Interviewer: The target is a transglycosylase from Bacillaceae, with this sequence: MSRYTKCESCDTLIQPNQINIYDKTVKPGIQARLWECPSCNHKQLIMVSDKTARRMMQDNRKDREKISGINKQSALLRKNNKLTQTKAQTFLMQVEKIQRQIDKRTEQLDTRVRSLTNEYQEAL

The starting minibinder is: SKKEIIEAIEKIIKELEETYGGKNPVANVIMSDMETALSMAKSGDKKFSSTALALIDKGMPDLYDNKKNRRAYDLLADLKSLVKSQ

The two are predicted to dock like this:
Amino acid sequence: MSRYTKCESCDTLIQPNQINIYDKTVKPGIQARLWECPSCNHKQLIMVSDKTARRMMQDNRKDREKISGINKQSALLRKNNKLTQTKAQTFLMQVEKIQRQIDKRTEQLDTRVRSLTNEYQEAL
Amino acid sequence: SKKEIIEAIEKIIKELEETYGGKNPVANVIMSDMETALSMAKSGDKKFSSTALALIDKGMPDLYDNKKNRRAYDLLADLKSLVKSQ
Repeated sequence: MSRYTKCESCDTLIQPNQINIYDKTVKPGIQARLWECPSCNHKQLIMVSDKTARRMMQDNRKDREKISGINKQSALLRKNNKLTQTKAQTFLMQVEKIQRQIDKRTEQLDTRVRSLTNEYQEAL
Repeated sequence: SKKEIIEAIEKIIKELEETYGGKNPVANVIMSDMETALSMAKSGDKKFSSTALALIDKGMPDLYDNKKNRRAYDLLADLKSLVKSQ
């Protein structure tokens, strides 16, 4: 099923294969991700990030990898009948702690990206 | 398996449709790309694996990590692992 995006400037219905998403450095350390309407060339801002925001994104990816690793270790111990109740509880607590870190950082990240995006929306 | 791959792709499309309702251009690109991968998986296209991996790698950076995108991001990562295991 084809999905269309309506350009906010000229109202043209745009097919996904016409959407060219690209990055542009606005100033040192600040990147904007945009797309252009193929009909009217109006630039539409997707998000703005700084070095801190990108570091937060990387930290979340690392934390997700940690959770994946813990879950794989737990599954292996369970398969080999070596997963004690104490060890299972420890794994669960570790995963929940990391998940809370991801949730908190994600809220901070979303706030930061939204603020940066709003700041540069007026300048574009 | 073929069935698992098809189900994984369908989950991604469903998740993005539920999150954005067709109103997000980034999500629309990813859903359209996943529909291409789905068609190839169903038809047994010999280029499925290389195409699917390229489309996943294209789409994951376009989803910045926020609460709205979290499940879709994880589903894309799961699909990538599944395709690589084939």

Designer: All the structures and outcomes here are predictions from modelled complexes, and none is measured.

Interviewer: The first round is R70M. What does that edit replace?

Designer: Binder Arg70, on helix 4, forms a salt bridge with target Asp103 but sits near the like charge of target Arg64. The variant scores about level with the start and is not kept. Methionine rests against target Thr106, and losing an attraction along with a repulsion may even out.

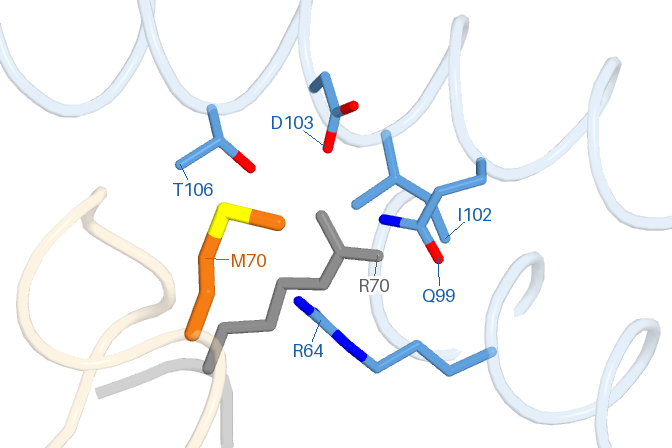
R70M near target Arg64, Asp103 and Thr106, with the old side chain gray, the new one orange and target residues blue. In every panel, a dashed line is a polar contact in that particular model; the text counts only contacts that most of the models share.

Interviewer: What about D62E, on helix 3?

Designer: Binder Asp62 lies against target Ile21 and pairs with target Arg33. Predicted binding is essentially unchanged, so the start stays. Glutamate only grazes both residues, while binder Pro25 gains contact with target Ile19. Keeping the charge evidently need not keep a salt bridge.

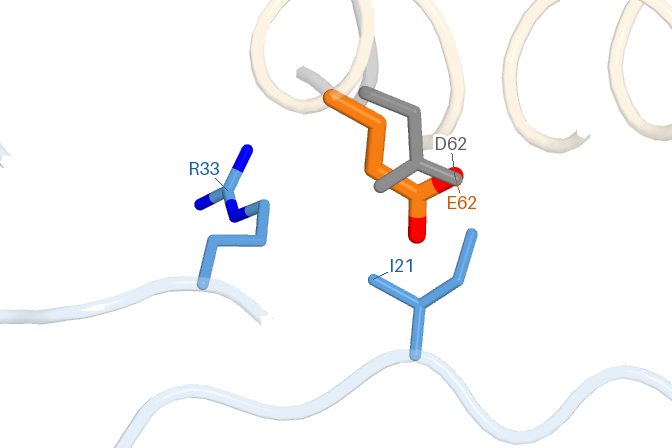
D62E beside target Ile21 and Arg33.

Interviewer: How does V26A+S32L fare?

Designer: On binder helix 2, Val26 touches target Ile21 and Ile46, and Ser32 touches target Pro16. The pair scores alongside the start and is dropped. Alanine keeps only a faint contact with Ile21, while leucine reaches target Pro16 and Asn17. A loss may offset a gain, though neither edit is tested alone.

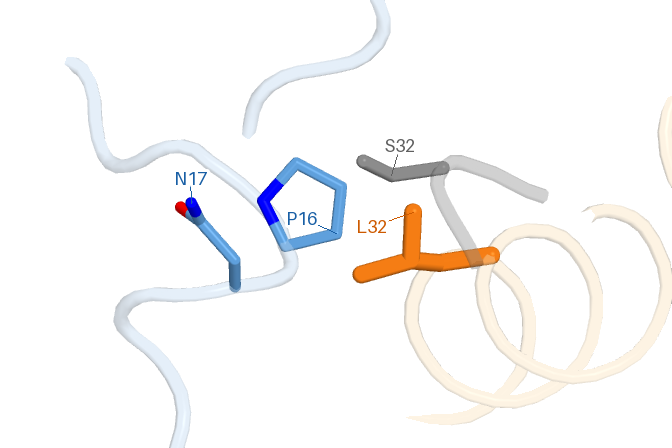
S32L beside target Pro16 and Asn17.

Interviewer: And D65E+R70P?

Designer: Binder Asp65, in a loop, hydrogen-bonds to target Asn60 and pairs with target Arg64, while binder Arg70 pairs with target Asp103. The modelled interface deteriorates. Those links disappear, glutamate pairs with target Arg33 instead, and proline meets Arg64. Since replacing Arg70 alone is tolerated, the rearranged loop contacts or proline's strain on a helix are likelier causes than the missing arginine.

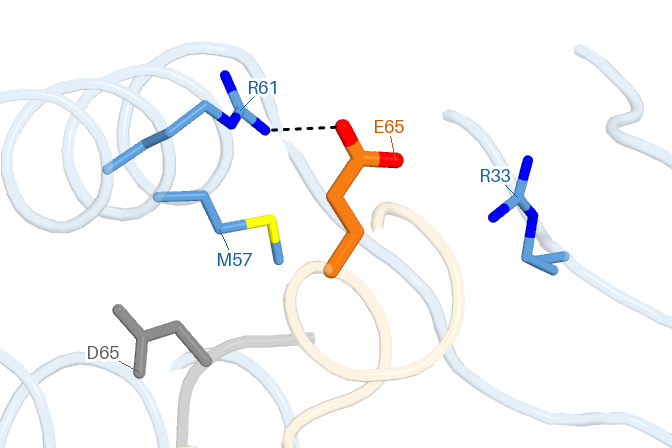
D65E near target Arg33, Met57 and Arg61, with the old binder laid onto the new pose.

Interviewer: What happens with M31L+A37L?

Designer: Both sit on binder helix 2, where Met31 leans on target Arg3 and Ala37 has no steady partner. The score hardly moves, and the start remains the best design so far. Binder Leu31 still meets Arg3 and Leu37 makes no lasting target contact, which probably explains the tie.

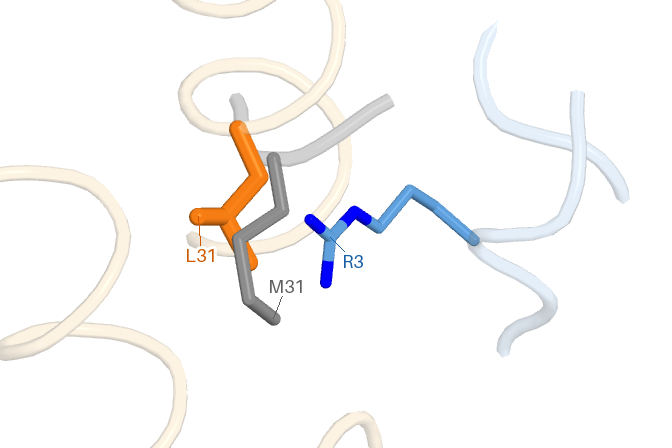
M31L beside target Arg3.

Interviewer: Where does P25D act?

Designer: Binder Pro25, on helix 2, nestles against target Thr5 and Trp35. This variant is predicted to bind worse. Aspartate keeps both contacts and even adds a hydrogen bond to Trp35, so contacts alone don't explain it. Partly burying a charge beside an aromatic ring may cost more than that bond returns.

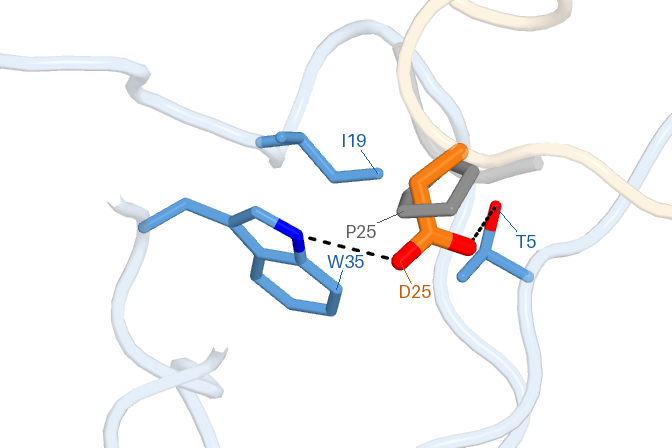
P25D among target Thr5, Ile19 and Trp35.

Interviewer: And P25A, at the same position?

Designer: It replaces the same proline against target Thr5 and Trp35. The modelled interface improves, making this the best design so far. Alanine keeps both contacts, and binder Glu35 shifts its packing from target Met1 to Arg3. A small, uncharged residue without proline's rigid ring may let the helix settle more comfortably.

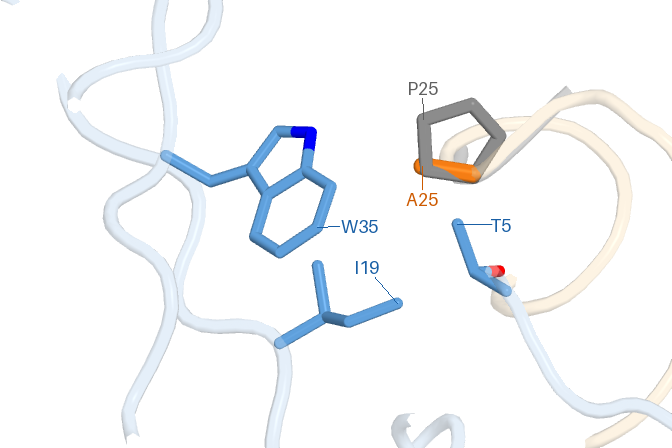
P25A among target Thr5, Ile19 and Trp35.

Interviewer: With P25A carried forward, what does S81H do?

Designer: Binder Ser81, on helix 4, just brushes target Ser68. The edit is computed to be neutral and is not kept. Histidine lies against Ser68 and hydrogen-bonds to the backbone of target Glu65, but binder Ala25 loses target Thr5. The new bond may do little more than replace one to water.

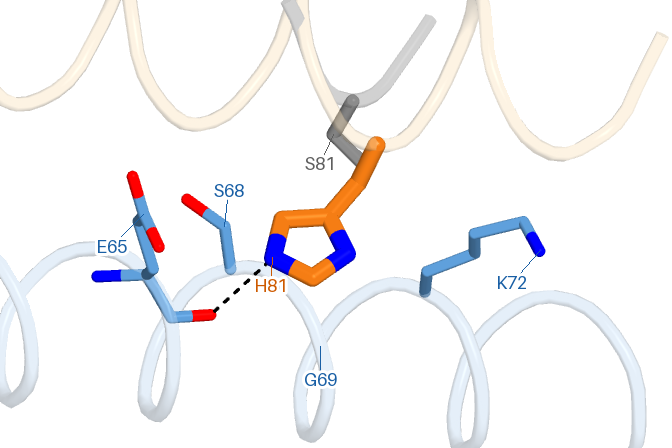
S81H near target Glu65, Ser68, Gly69 and Lys72.

Interviewer: How about E17P?

Designer: Binder Glu17, on helix 1, makes a salt bridge with target Arg3. The variant scores below the best design so far. Proline has no steady partner, and other contacts go too, including the backbone hydrogen bond from binder Pro61 to target Arg33. The lost charge, a distorted helix or both could be responsible.

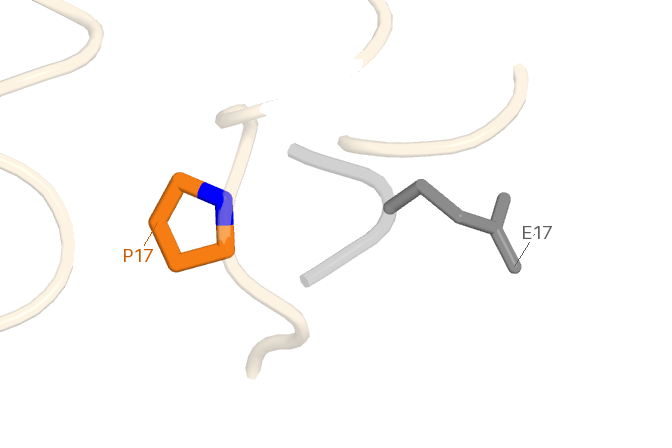
E17P, with the old binder laid onto the new pose and no target residue near enough to draw.

Interviewer: What does Y73L change?

Designer: Binder Tyr73, on helix 4, lies against target Arg64. The leucine variant is predicted to bind better and becomes the best design so far. Leucine keeps that contact, while binder loop residues Tyr64, Asp65 and Lys67 gain target Ile46, Leu109 and Asp110, respectively. A smaller, helix-friendly side chain plausibly lets the neighboring loop sit closer.

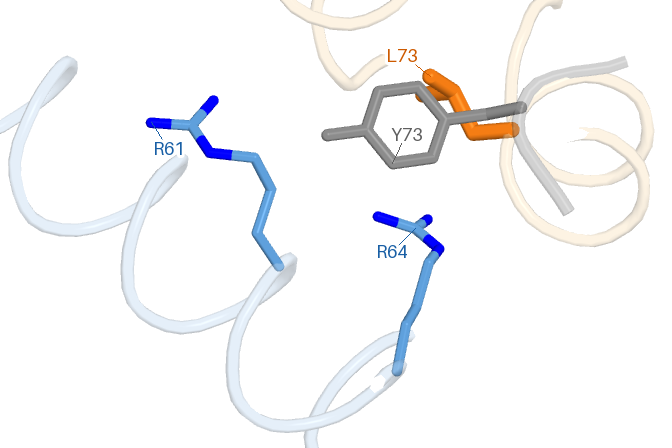
Y73L beside target Arg61 and Arg64.

Interviewer: On top of P25A+Y73L, how does V29F do?

Designer: Binder Val29, on helix 2, fits against target Pro16 and Ile19. The modelled interface deteriorates sharply. Phenylalanine keeps Pro16 but trades Ile19 for target Ile21. Binder Asp62 loses Ile21, binder Pro61 loses its bond to target Arg33, and binder Tyr64 loses target Ile46. The ring seems too bulky, displacing its neighbors from this hydrophobic patch.

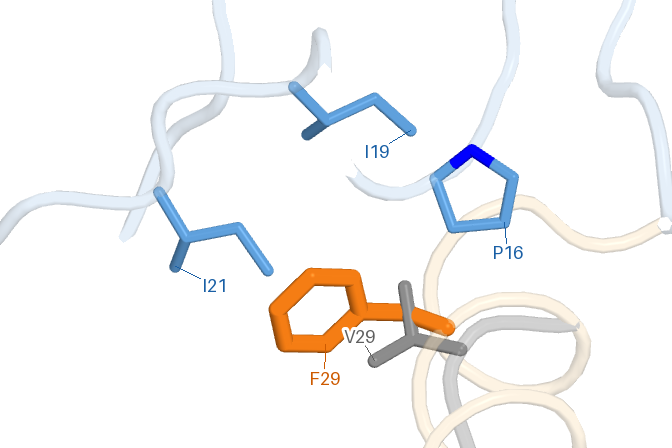
V29F among target Pro16, Ile19 and Ile21.

Interviewer: What comes of Y64P+S81V?

Designer: Binder Tyr64 spans target Ile46, Met47, Met57 and Val113, while binder Ser81 skims target Ser68. The pair is superior by the score and is carried forward. Proline retains Ile46 and Met47, and valine settles against target Glu65 and Ser68. Binder Ala77 and Lys80 also reach Glu65, and binder Met60 meets target Arg61. Proline may stiffen the loop and valine may seat helix 4, but neither can be credited separately.

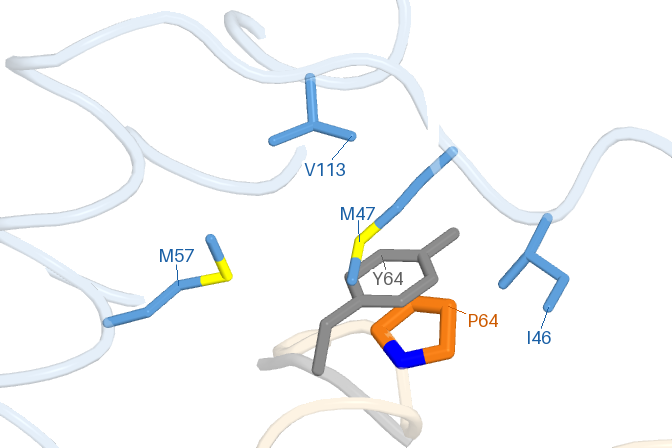
Y64P near target Ile46, Met47, Met57 and Val113.

Interviewer: Next is N28Y. What does the asparagine touch?

Designer: Binder Asn28, on helix 2, hydrogen-bonds to target Thr5 and the backbone of target Arg3. The edit leaves predicted binding about the same and is not adopted. Tyrosine keeps the backbone bond and spreads over target Arg3, Tyr4, Thr5 and Pro16. The wider contact may just repay the loss of asparagine's bond to Thr5.

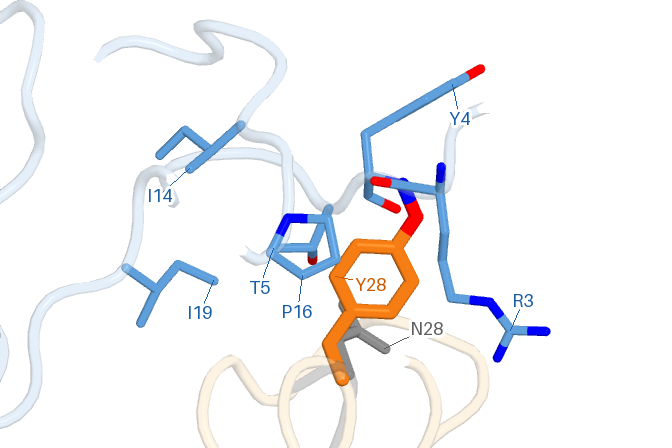
N28Y near target Arg3, Tyr4, Thr5 and Pro16.

Interviewer: And the round with D62K+D74E?

Designer: Binder Asp62 and Asp74 form salt bridges with target Arg33 and Arg64, respectively. The pair roughly ties with the best design so far, which stays. Both bridges vanish: lysine lies along target Ile21 and Arg33, and glutamate only grazes Arg64. Binder Arg70 also no longer crowds Arg64, so reduced repulsion may compensate.

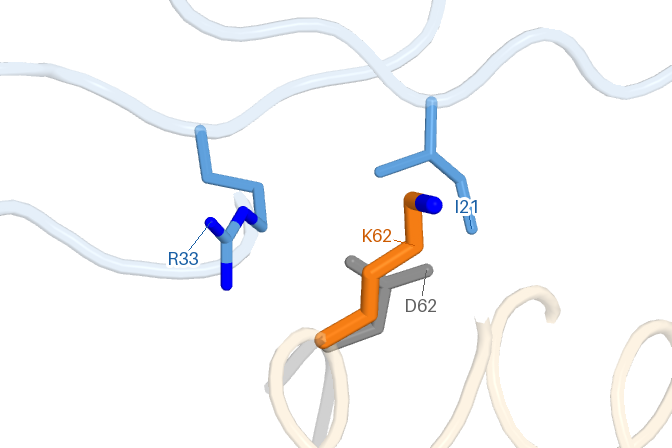
D62K beside target Ile21 and Arg33.

Interviewer: What about D62N by itself?

Designer: It removes the binder's charge beside target Ile21 and Arg33. There is no clear change in the score, so aspartate stays. Asparagine still touches Ile21 and hydrogen-bonds to Arg33, which suggests that a negative charge is dispensable here.

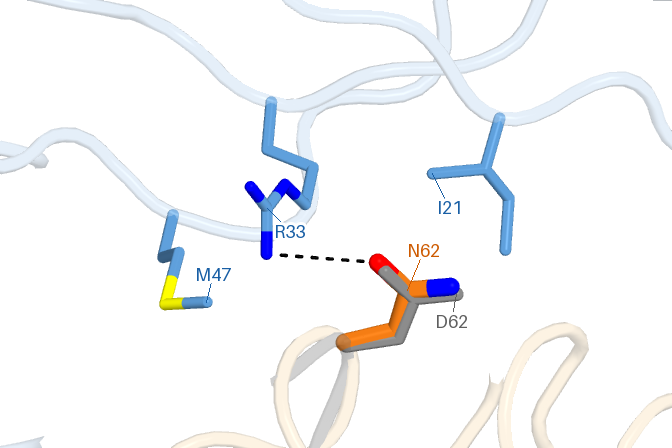
D62N near target Ile21, Arg33 and Met47.

Interviewer: How does D62S+V81A compare?

Designer: Binder Asp62 contacts target Ile21 and Arg33, and binder Val81 contacts target Glu65 and Ser68. The combination is computed to be unfavorable. Both shorter side chains scarcely reach the target, and binder Ala77 loses Glu65. Thinner packing at both sites is a plausible cause, though their shares can't be separated.

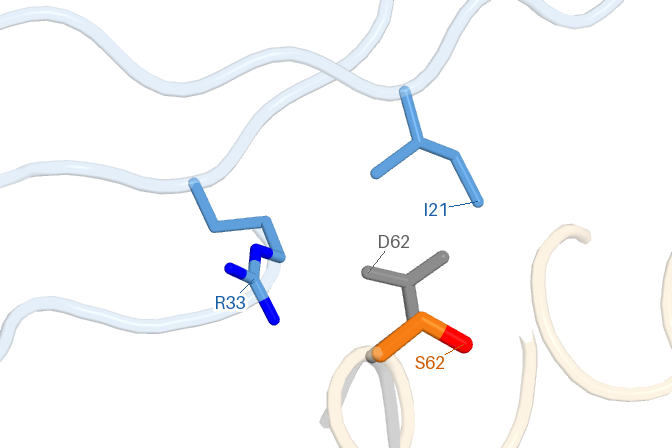
D62S beside target Ile21 and Arg33.

Interviewer: What does A25G do?

Designer: Binder Ala25 rests on target Thr5 and Trp35. Glycine scores about the same, so alanine is retained. It makes only glancing contact there, while binder Asn28 gains a hydrogen bond to the backbone of target Tyr4. Being small and uncharged appears to matter more here than close packing.

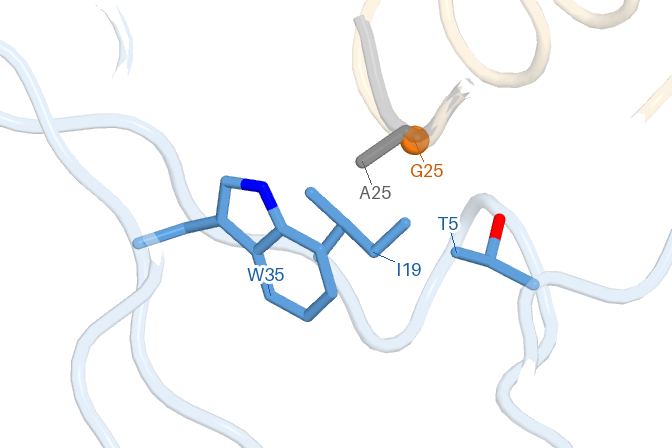
A25G among target Thr5, Ile19 and Trp35.

Interviewer: Which design comes out best overall?

Designer: The one carrying P25A+Y64P+Y73L+S81V. It scores far above the start, and its interface is predicted with confidence. Its sequence is: SKKEIIEAIEKIIKELEETYGGKNAVANVIMSDMETALSMAKSGDKKFSSTALALIDKGMPDLPDNKKNRRALDLLADLKVLVKSQ

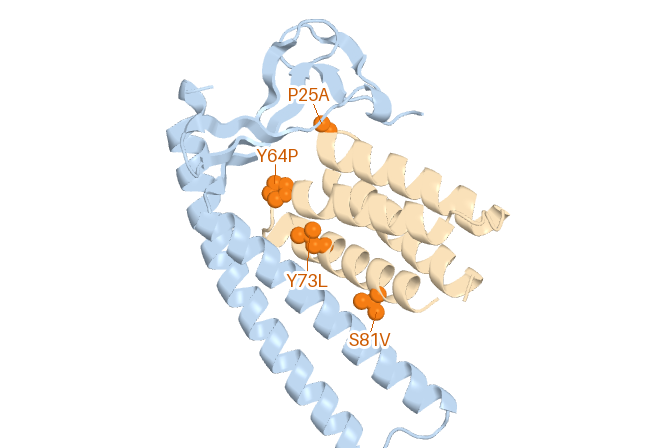
The whole final complex, with the target pale blue, the binder pale orange and side chains that differ from the start as orange spheres.

Interviewer: So what does this target want from a binder?

Designer: On binder helix 2, the predictions favor compact side chains: alanine or glycine at 25 facing target Trp35, and valine at 29 against target Pro16 and Ile19. Nearby, binder Glu17 and Glu35 pair with target Arg3, whose backbone bonds to either asparagine or tyrosine at binder position 28.

Further along the binder, they favor leucine at 73 against target Arg64, and the combination of proline at 64 on target Ile46 and Met47 with valine at 81 on target Glu65 and Ser68. Binder Asp65 ties the loop to target Asn60 and Arg64, while binder position 62 accepts several polar residues.

Above all, the predictions argue against a bulky ring at binder position 29. They also disfavor aspartate at 25, proline at 17, the pairing D65E+R70P, and shrinking 62 and 81 together.